User: The target is a PspA/IM30 family protein from Pseudomonadota, possibly just one domain of it, and the binder is an 86-residue minibinder.

Target sequence: MSESLASRVKRLVSGSANMIVTAVESLAPEMVMEEAVREVDSAIDDVRTELGQVMTRQYHATRRLAGENKKHEELSVSIKVALNEGRDDLAEAGVERLLDIEAQIPVLESAIGETREAQIELEGYVAALRGRKAEMKEELREFRASQKETAASGGGDGSGPQGSDTERRVEKASEAFDRAMEIGGGIGGGDAPDRKSATVNAELESLARKNRVNERLARFKDQG

Starting binder: SEETKEEQRESAQLLLQALRSNLQFARSEAAKQAEAEDDDDDDDDDDDFKNYDLSPEAQADFEAMKADLREQFPDDEPFLEELDAL

Co-folded model of the target and the binder:
């Protein structure tokens, strides 16, 4: 039912040739052109709202990452203290927590990267929509000026510009949008792994984790 | 370790950049709202940049974010100096 934001942006930037021709053929061409500008404005507002949400997610993921790195440093110090006091039991528990922190770091880094990619895409959409809006407002000014000249000279049918000039301007706008979309365009795709044997994987993961804990604990002991 | 301390500093720098970006975006939203209210923007006094302050609520939100970060990094003086400069 609802149209995606990317699809709406593409339609508004790329479909302008038909809107201008349709407006010229209507009974209220100025009103149709004004409505088209308002639709582009609404899309800009929606994109900026999404951009704000993406930037908020990026801030929170970045704040979390900075906090996890701080916890990692503090825990590393505590593990060394526990080893110096002969409390290998506490050091092993500390290393288990350290590995949990280290597992979260790449997840946070991936989320930050995803929000940066989304931010770049949304900023591109705003730029394209603003460019299209500026062109539509110029066409609206030219149409209004044409109406004043027609009214001053004793009245035509209020037809707008005809022929190749209108189509040429629209083609230029569509070509500019297509170039911008080619620069920022990408097809995201991920494959979900097929997971059938959780019990066997859990036993193998637990054994590998104990090995990693023992290896990391040995490294702390070598450091001193 | 030295590697862990360097990662900590890199994360703090990313955090400052993210906050700075959010602040710049909030200011651009305020400027956009001011442009929508005023369409006669071709005054000859364009040397005076319009400074659109954040709303009192938005300003309070950013001050709360700064206060939270001061509590998170109370002993990192380079970070706190950059945070205070925002």
């Amino acid at each position: 039912m609802s149209e995606s934001l990317a699809s709406r942006v593409k339609r508004l930037v790329s479909g302008s040739a038909n809107m201008i021709v349709t407006a010229v053929e209507s009974l209220a061409p100025e009103m149709v052109m004004e409505e088209a500008v308002r639709e582009v404005d609404s899309a800009i507002d929606d994109v900026r709202t999404e951009l704000g949400q993406v930037m908020t997610r990026q801030y929170h993921a970045t704040r979390r990452l900075a906090g996890e790195n701080k916890k990692h440093e503090e825990l590393s110090v505590s593990i060394k203290v526990a080893l110096n006091e002969g409390r290998d039991d506490l050091a092993e528990a500390g290393v288990e927590r350290l590995l949990d922190i280290e597992a979260q770091i790449p997840v946070l880094e991936s989320a930050i990267g995803e929000t940066r990619e989304a931010q770049i895409e949304l900023e591109g959409y705003v730029a394209a929509l603003r460019g299209r809006k500026a062109e539509m407002k110029e066409e609206l000014r030219e149409f209004r000026a044409s109406q004043k000249e027609t009214a001053a000279s004793g009245g035509g049918d209020g037809s707008g510009p005809q022929g190749s000039d209108t189509e040429r301007r629209v083609e230029k706008a569509s070509e500019a949008f297509d170039r911008a979309m080619e620069i920022g365009g990408g097809i995201g795709g991920g494959d979900a792994p097929d997971r059938k044997s959780a019990t066997v994987n859990a036993e193998l993961e637990s054994l590998a984790r104990k090995n990693r804990v023992n290896e990391r604990l040995a490294r702390f002991k070598d450091q001193g | 370790s030295e590697e862990t301390k360097e990662e900590q500093r890199e994360s703090a720098q990313l955090l400052l950049q993210a906050l700075r970006s959010n602040l710049q975006f909030a200011r651009s939203e305020a400027a956009k709202q001011a442009e929508a209210e005023d369409d006669d923007d071709d005054d000859d006094d364009d040397d005076d940049f319009k400074n659109y302050d954040l709303s009192p609520e938005a300003q309070a939100d950013f001050e709360a974010m700064k206060a939270d970060l001061r509590e998170q990094f109370p002993d990192d003086e380079p970070f706190l100096e950059e945070l205070d400069a925002l």

What is the site like?

Model: It is a helical surface, running mainly from the target's Ile44 to Glu73 and mixing charged, polar and nonpolar side chains. The starting binder lays its first helix along it. Nothing here is measured in a lab: both structures and outcomes are computed. Each mutant is compared with the parent, the best design so far.

User: Assess whether L15E/E29Y damages binding to the target.

Model: In the binder's first helix, Leu15 packs against the target's Thr62 and Ala66, and Glu29 forms a salt bridge with the target's Arg48. Predicted binding suffers badly, and no reliable pose emerges. Burying a charge and losing a salt bridge could each be costly, but the two can't be separated here.

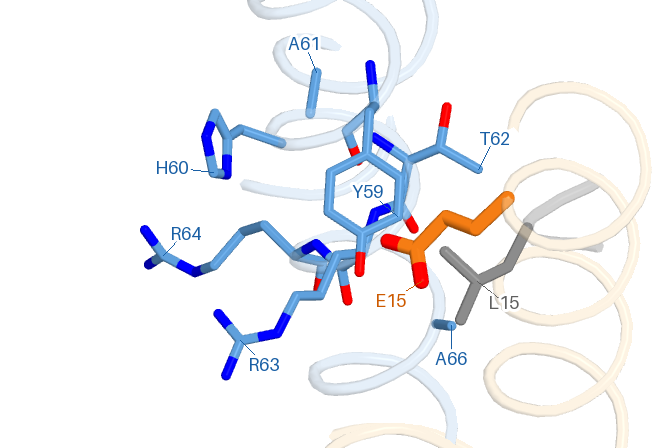
L15E overlaid on the parent's pose near the target's Thr62 and Ala66, with the old side chain gray, the new one orange and target residues blue. Only one of the repeated predictions is pictured each time, with dashes for its possible hydrogen bonds; the text follows the consensus of the predictions, so the two can differ.

User: Would K32A help or hurt the interaction?

Model: Lys32, further along that helix, pairs with the target's Asp45 but also rests against its like-charged Arg48. The predicted effect is neither, really, so the parent stays. Alanine only grazes Arg48. Elsewhere, the binder's Asp41 gains a salt bridge to the target's Lys137, and Leu15 loses its packing on Thr62. The lysine's attraction and repulsion may roughly cancel.

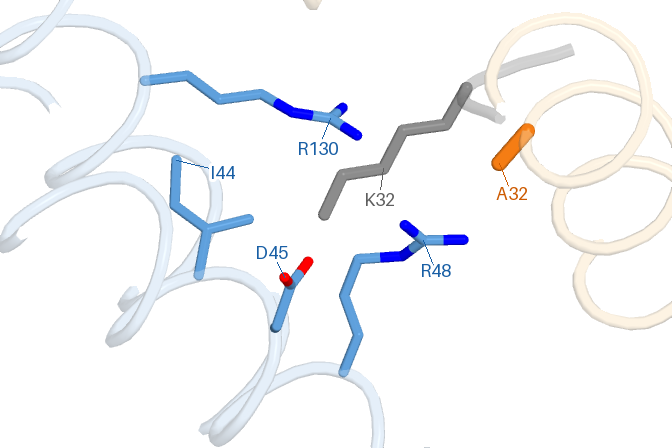
K32A with the target's Asp45 and Arg48.

User: Does the A18T/F25I mutant enhance binding?

Model: Both positions are in the first helix, where Ala18 sits against the target's Thr62 and Phe25 covers its Leu51, Gly52 and Met55. No, predicted binding falls sharply, with no dependable placement. Both new residues are beta-branched, which suits helices poorly, and isoleucine lacks the ring's flat face. Either replacement could be responsible.

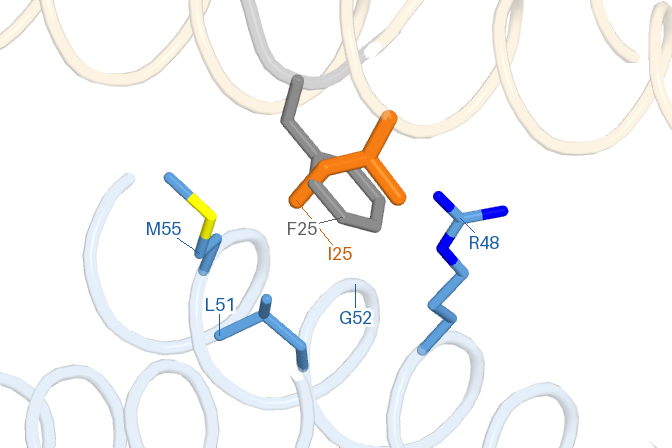
F25I with the target's Leu51, Gly52 and Met55.

User: Assess whether S28D/E29K damages binding.

Model: The binder's Ser28 just brushes the target's Arg48, next to the salt bridge from Glu29. Modelled binding is far worse, and the complex is left uncertain. Lysine would put a positive charge beside the arginine, and the new aspartate may fail to compensate or do harm of its own.

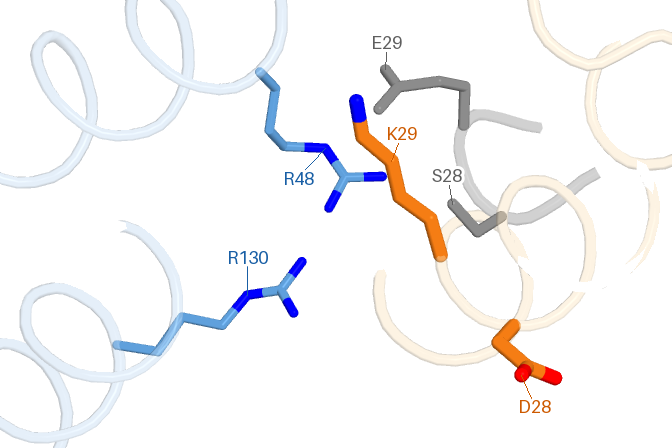
S28D/E29K overlaid on the parent's pose near the target's Arg48 and Arg130.

User: Would N22E/F25W help or hurt?

Model: The binder's Asn22 lies against the target's Met55 and Tyr59, one helical turn from Phe25 on its patch of Leu51, Gly52 and Met55. The pair is predicted to hurt greatly, giving no trustworthy pose. Glutamate may be unwelcome on a largely nonpolar surface, tryptophan may be too bulky, or both.

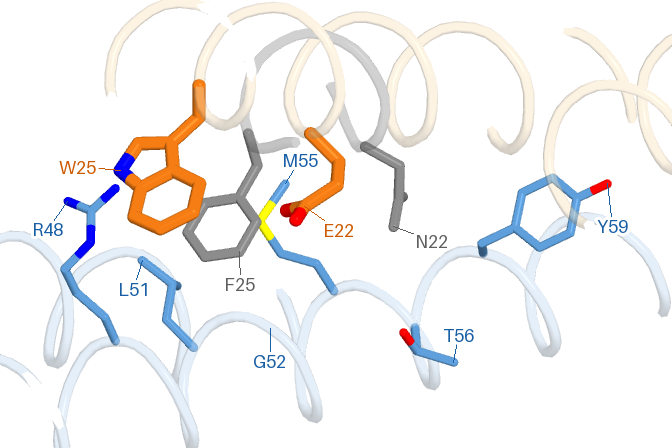
N22E/F25W overlaid on the parent's pose near the target's Gly52, Met55 and Tyr59.

User: Does A18D by itself enhance binding?

Model: It replaces the small methyl group that the binder rests on the target's Thr62. No, it greatly reduces predicted binding, and the binder finds no clear position. This time one replacement accounts for the loss. The spot probably has little room for a larger, polar side chain, which would also fit the earlier threonine mutant.

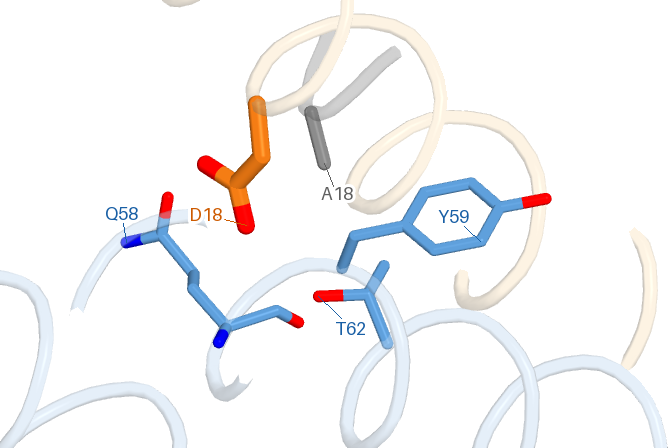
A18D overlaid on the parent's pose near the target's Gln58, Tyr59 and Thr62.

User: Assess whether L15F/F25Y damages binding.

Model: The binder's Leu15 contacts the target's Thr62 and Ala66, while Phe25 lies over Leu51, Gly52 and Met55. Predicted binding suffers severely, with no convincing complex. The replacements look conservative, but a rigid ring may not fit where leucine does, and tyrosine's hydroxyl may lack a partner. Neither is isolated.

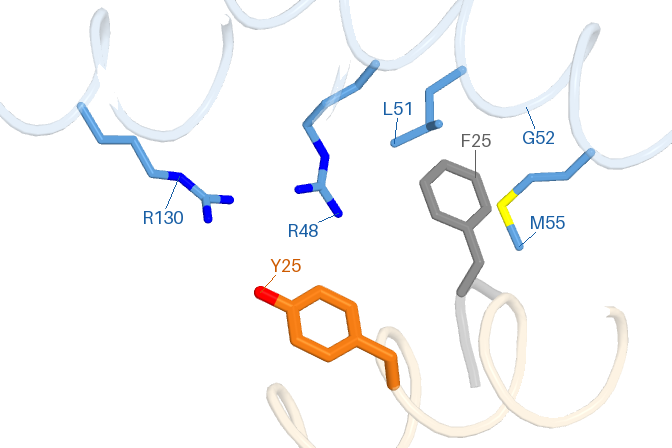
F25Y overlaid on the parent's pose near the target's Arg48, Leu51, Gly52 and Met55.

User: Would F25V alone help or hurt?

Model: It removes the binder's ring from the target's Leu51, Gly52 and Met55. It is expected to hurt a great deal, and no reliable pose remains. Glycine has no side chain, so Gly52 likely leaves a hollow that phenylalanine fills and valine cannot reach. Since the isoleucine, tryptophan and tyrosine mutants also fare badly, exact shape may matter as much as hydrophobicity.

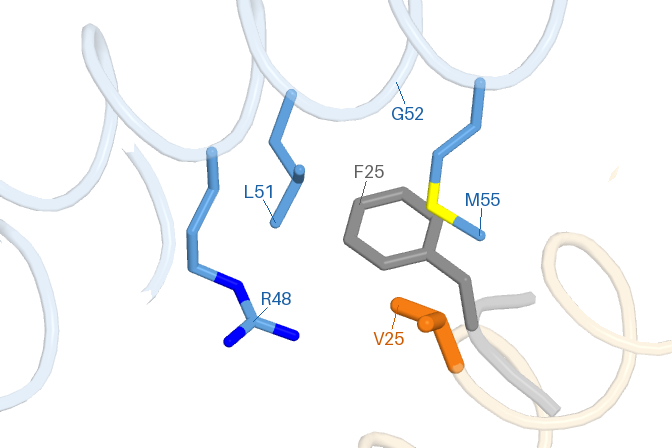
F25V with the target's Leu51, Gly52 and Met55.

User: Does the D76N mutant enhance binding?

Model: Asp76 sits in a binder loop and has no lasting contact with the target. Yes, it enhances predicted binding, and this mutant becomes the parent. Asparagine makes no steady contact either. However, the binder's Glu7 gains a backbone hydrogen bond with the target's Asn69, Ser11 now packs against Leu65, and Phe25 reaches Arg48. The effect seems indirect, and the contacts don't reveal its cause.

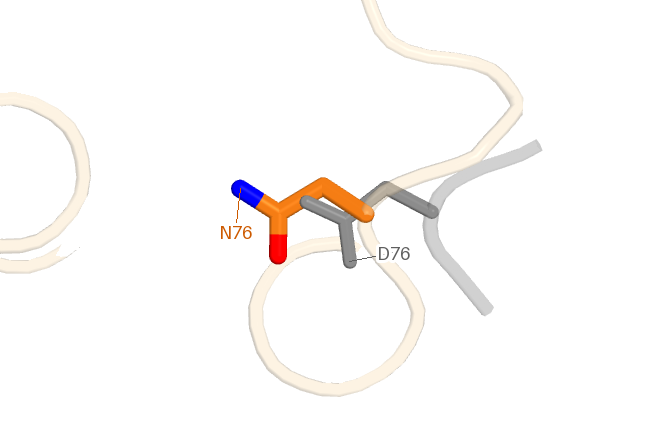
D76N, with no target residue close enough to be drawn.

User: Assess whether N22D/F49A damages binding.

Model: In the new parent, Asn22 packs on the target's Met55 and hydrogen bonds to its backbone, while the binder's Phe49 is a loop residue with no regular target contact. Computed binding drops steeply, leaving the pose unresolved. Aspartate cannot donate that hydrogen bond and, like glutamate earlier, brings charge to a nonpolar patch. Losing Phe49 might also unsettle the binder's fold.

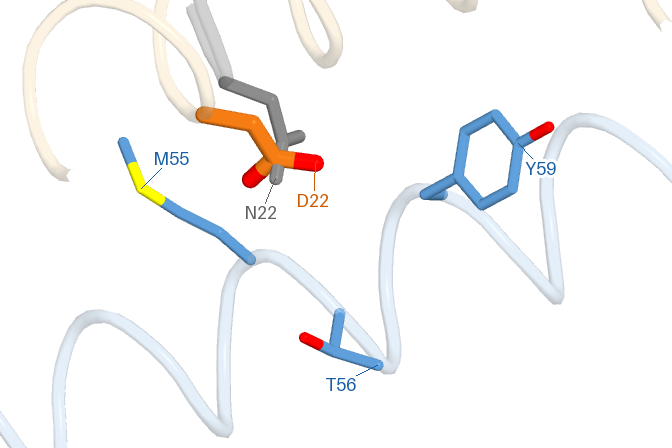
N22D with the target's Met55, Thr56 and Tyr59.

User: Would L14M help or hurt?

Model: Leu14, in the first helix, only skims the target's Thr62 and Leu65. It is predicted to do neither, and it isn't kept. Methionine reaches the target's Ile112, while the binder's Ala18 loses its packing against Gln58. This looks like an edge position where either hydrophobic side chain serves.

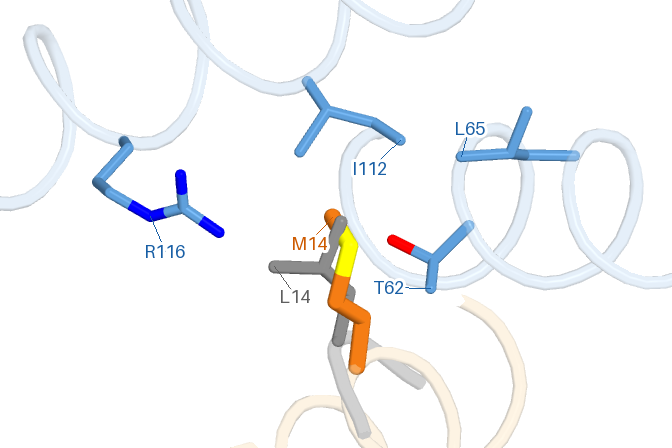
L14M with the target's Thr62, Leu65 and Ile112.

User: Does S11M/F25Y enhance binding?

Model: The binder's Ser11 nestles against the target's Leu65 and Ala66 and hydrogen bonds to Asn69, while Phe25 touches Arg48, Leu51, Gly52 and Met55. No, predicted binding is much weaker, with no settled pose. Methionine gives up the hydrogen bond and adds bulk. Tyrosine is suspect too, having appeared in two poor mutants, but never alone.

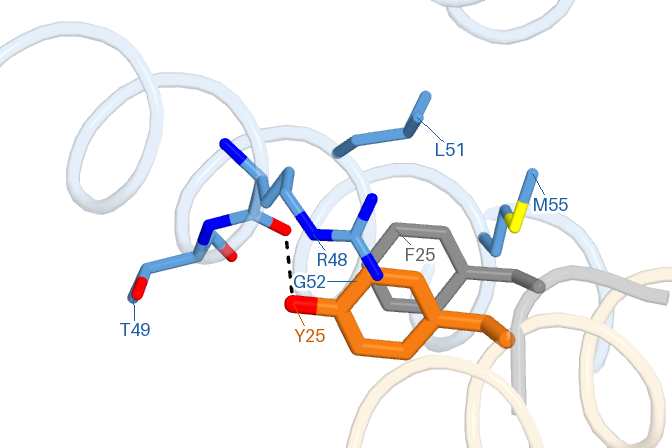
F25Y with the target's Arg48, Leu51, Gly52 and Met55.

User: Assess whether D42K/D68Y damages binding.

Model: The binder's Asp42, in a loop, and Asp68, in the second helix, lightly touch the target's Arg141 and Arg63, respectively. Predicted binding suffers heavily, and no credible complex forms. Such slight contacts hardly explain so large a loss, though both replacements remove negative charge near an arginine, where attraction can act at a distance.

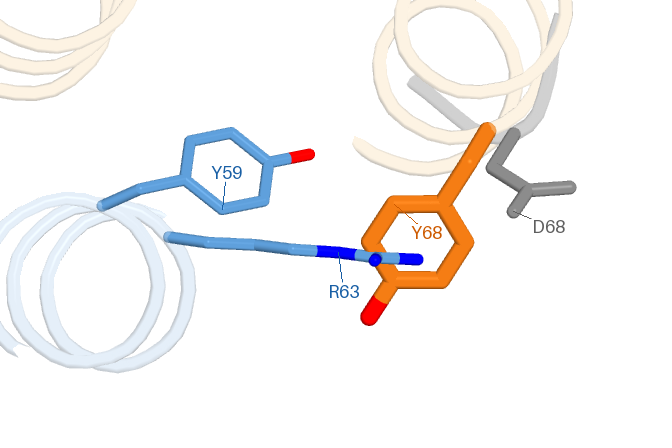
D68Y overlaid on the parent's pose near the target's Tyr59 and Arg63.

User: Would D40E/D41S help or hurt?

Model: Both lie in the binder's acidic loop, where Asp40 has no consistent partner and Asp41 forms salt bridges with the target's Lys133 and Lys137. Modelled binding is about the same, so the parent is unchanged. Neither new residue holds a steady contact. Those salt bridges appear dispensable, perhaps because they are exposed to water on a flexible loop.

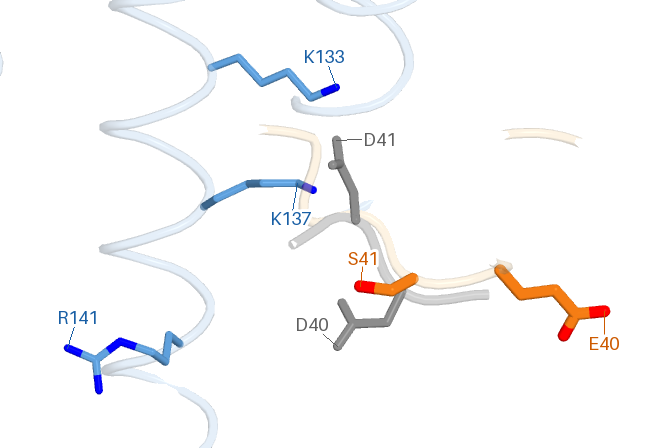
D40E/D41S with the target's Lys133, Lys137 and Arg141.

User: Does the N22L/Q72M mutant enhance binding?

Model: The binder's Asn22 touches the target's Met55 and hydrogen bonds to its backbone. Gln72, in the second helix, hydrogen bonds to the target's Arg63 and makes a backbone hydrogen bond with Lys70. Yes, predicted binding improves, and both replacements are carried forward.

Leu22 packs against Met55, Thr56 and Tyr59, and Met72 against Arg63 and Gly67. The binder's Leu15, Ala18 and Glu29 gain packing on Ala66, Tyr59 and Arg48, respectively, while Gln8, Ala18 and Phe73 lose it on Asn69, Gln58 and Gly67. Broader nonpolar contact plausibly outweighs the lost hydrogen bonds, though neither replacement can take the credit alone.

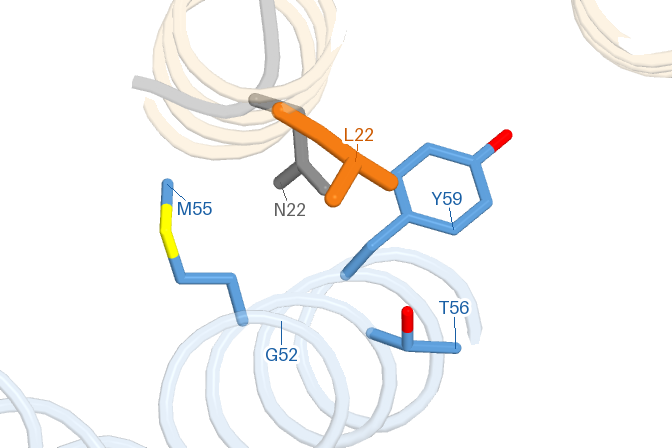
N22L with the target's Met55, Thr56 and Tyr59.

User: Which design is best overall?

Model: It is N22L/Q72M/D76N, which has a confidently modelled interface and is predicted to bind far better than the starting design.

Final binder: SEETKEEQRESAQLLLQALRSLLQFARSEAAKQAEAEDDDDDDDDDDDFKNYDLSPEAQADFEAMKADLREMFPDNEPFLEELDAL

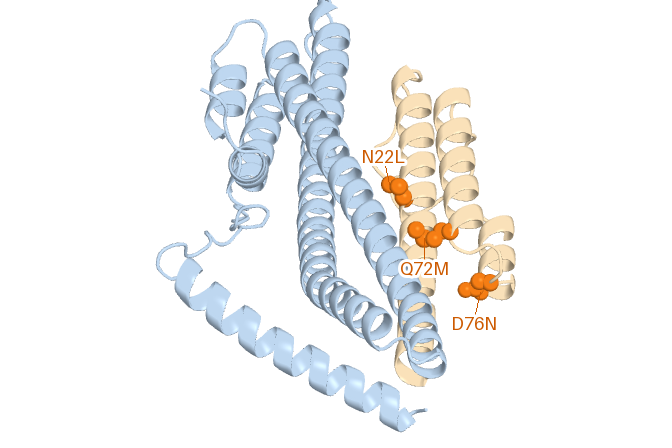
The whole final complex, with the target pale blue, the binder pale orange and side chains that differ from the start as orange spheres.

User: What does this target want from a binder?

Model: The predictions favor a helix with a closely fitted, mostly nonpolar face. The clearest preferences are phenylalanine at binder position 25, over the target's Leu51, Gly52 and Met55, and a small, uncharged residue at 18, beside Tyr59. Leucines at 15 and 22 extend that face from Met55 to Ala66, and the second helix adds Met65 and Leu69 against Tyr59 and Met72 against Arg63.

Polar partners flank this core: the binder's Ser11 with the target's Asn69, Glu29 with Arg48, and Asp68 with Arg63. Their support comes from paired replacements, so it is less certain. Asparagine is favored over aspartate at binder position 76, while 14, 32, 40 and 41 tolerate the replacements tried.

The predictions argue against aspartate at 18 and valine at 25 and, more tentatively, against other substitutes for Phe25, acids at 15 or 22, extra bulk at 11 or 15, and removing the negative charges that face the target's arginines.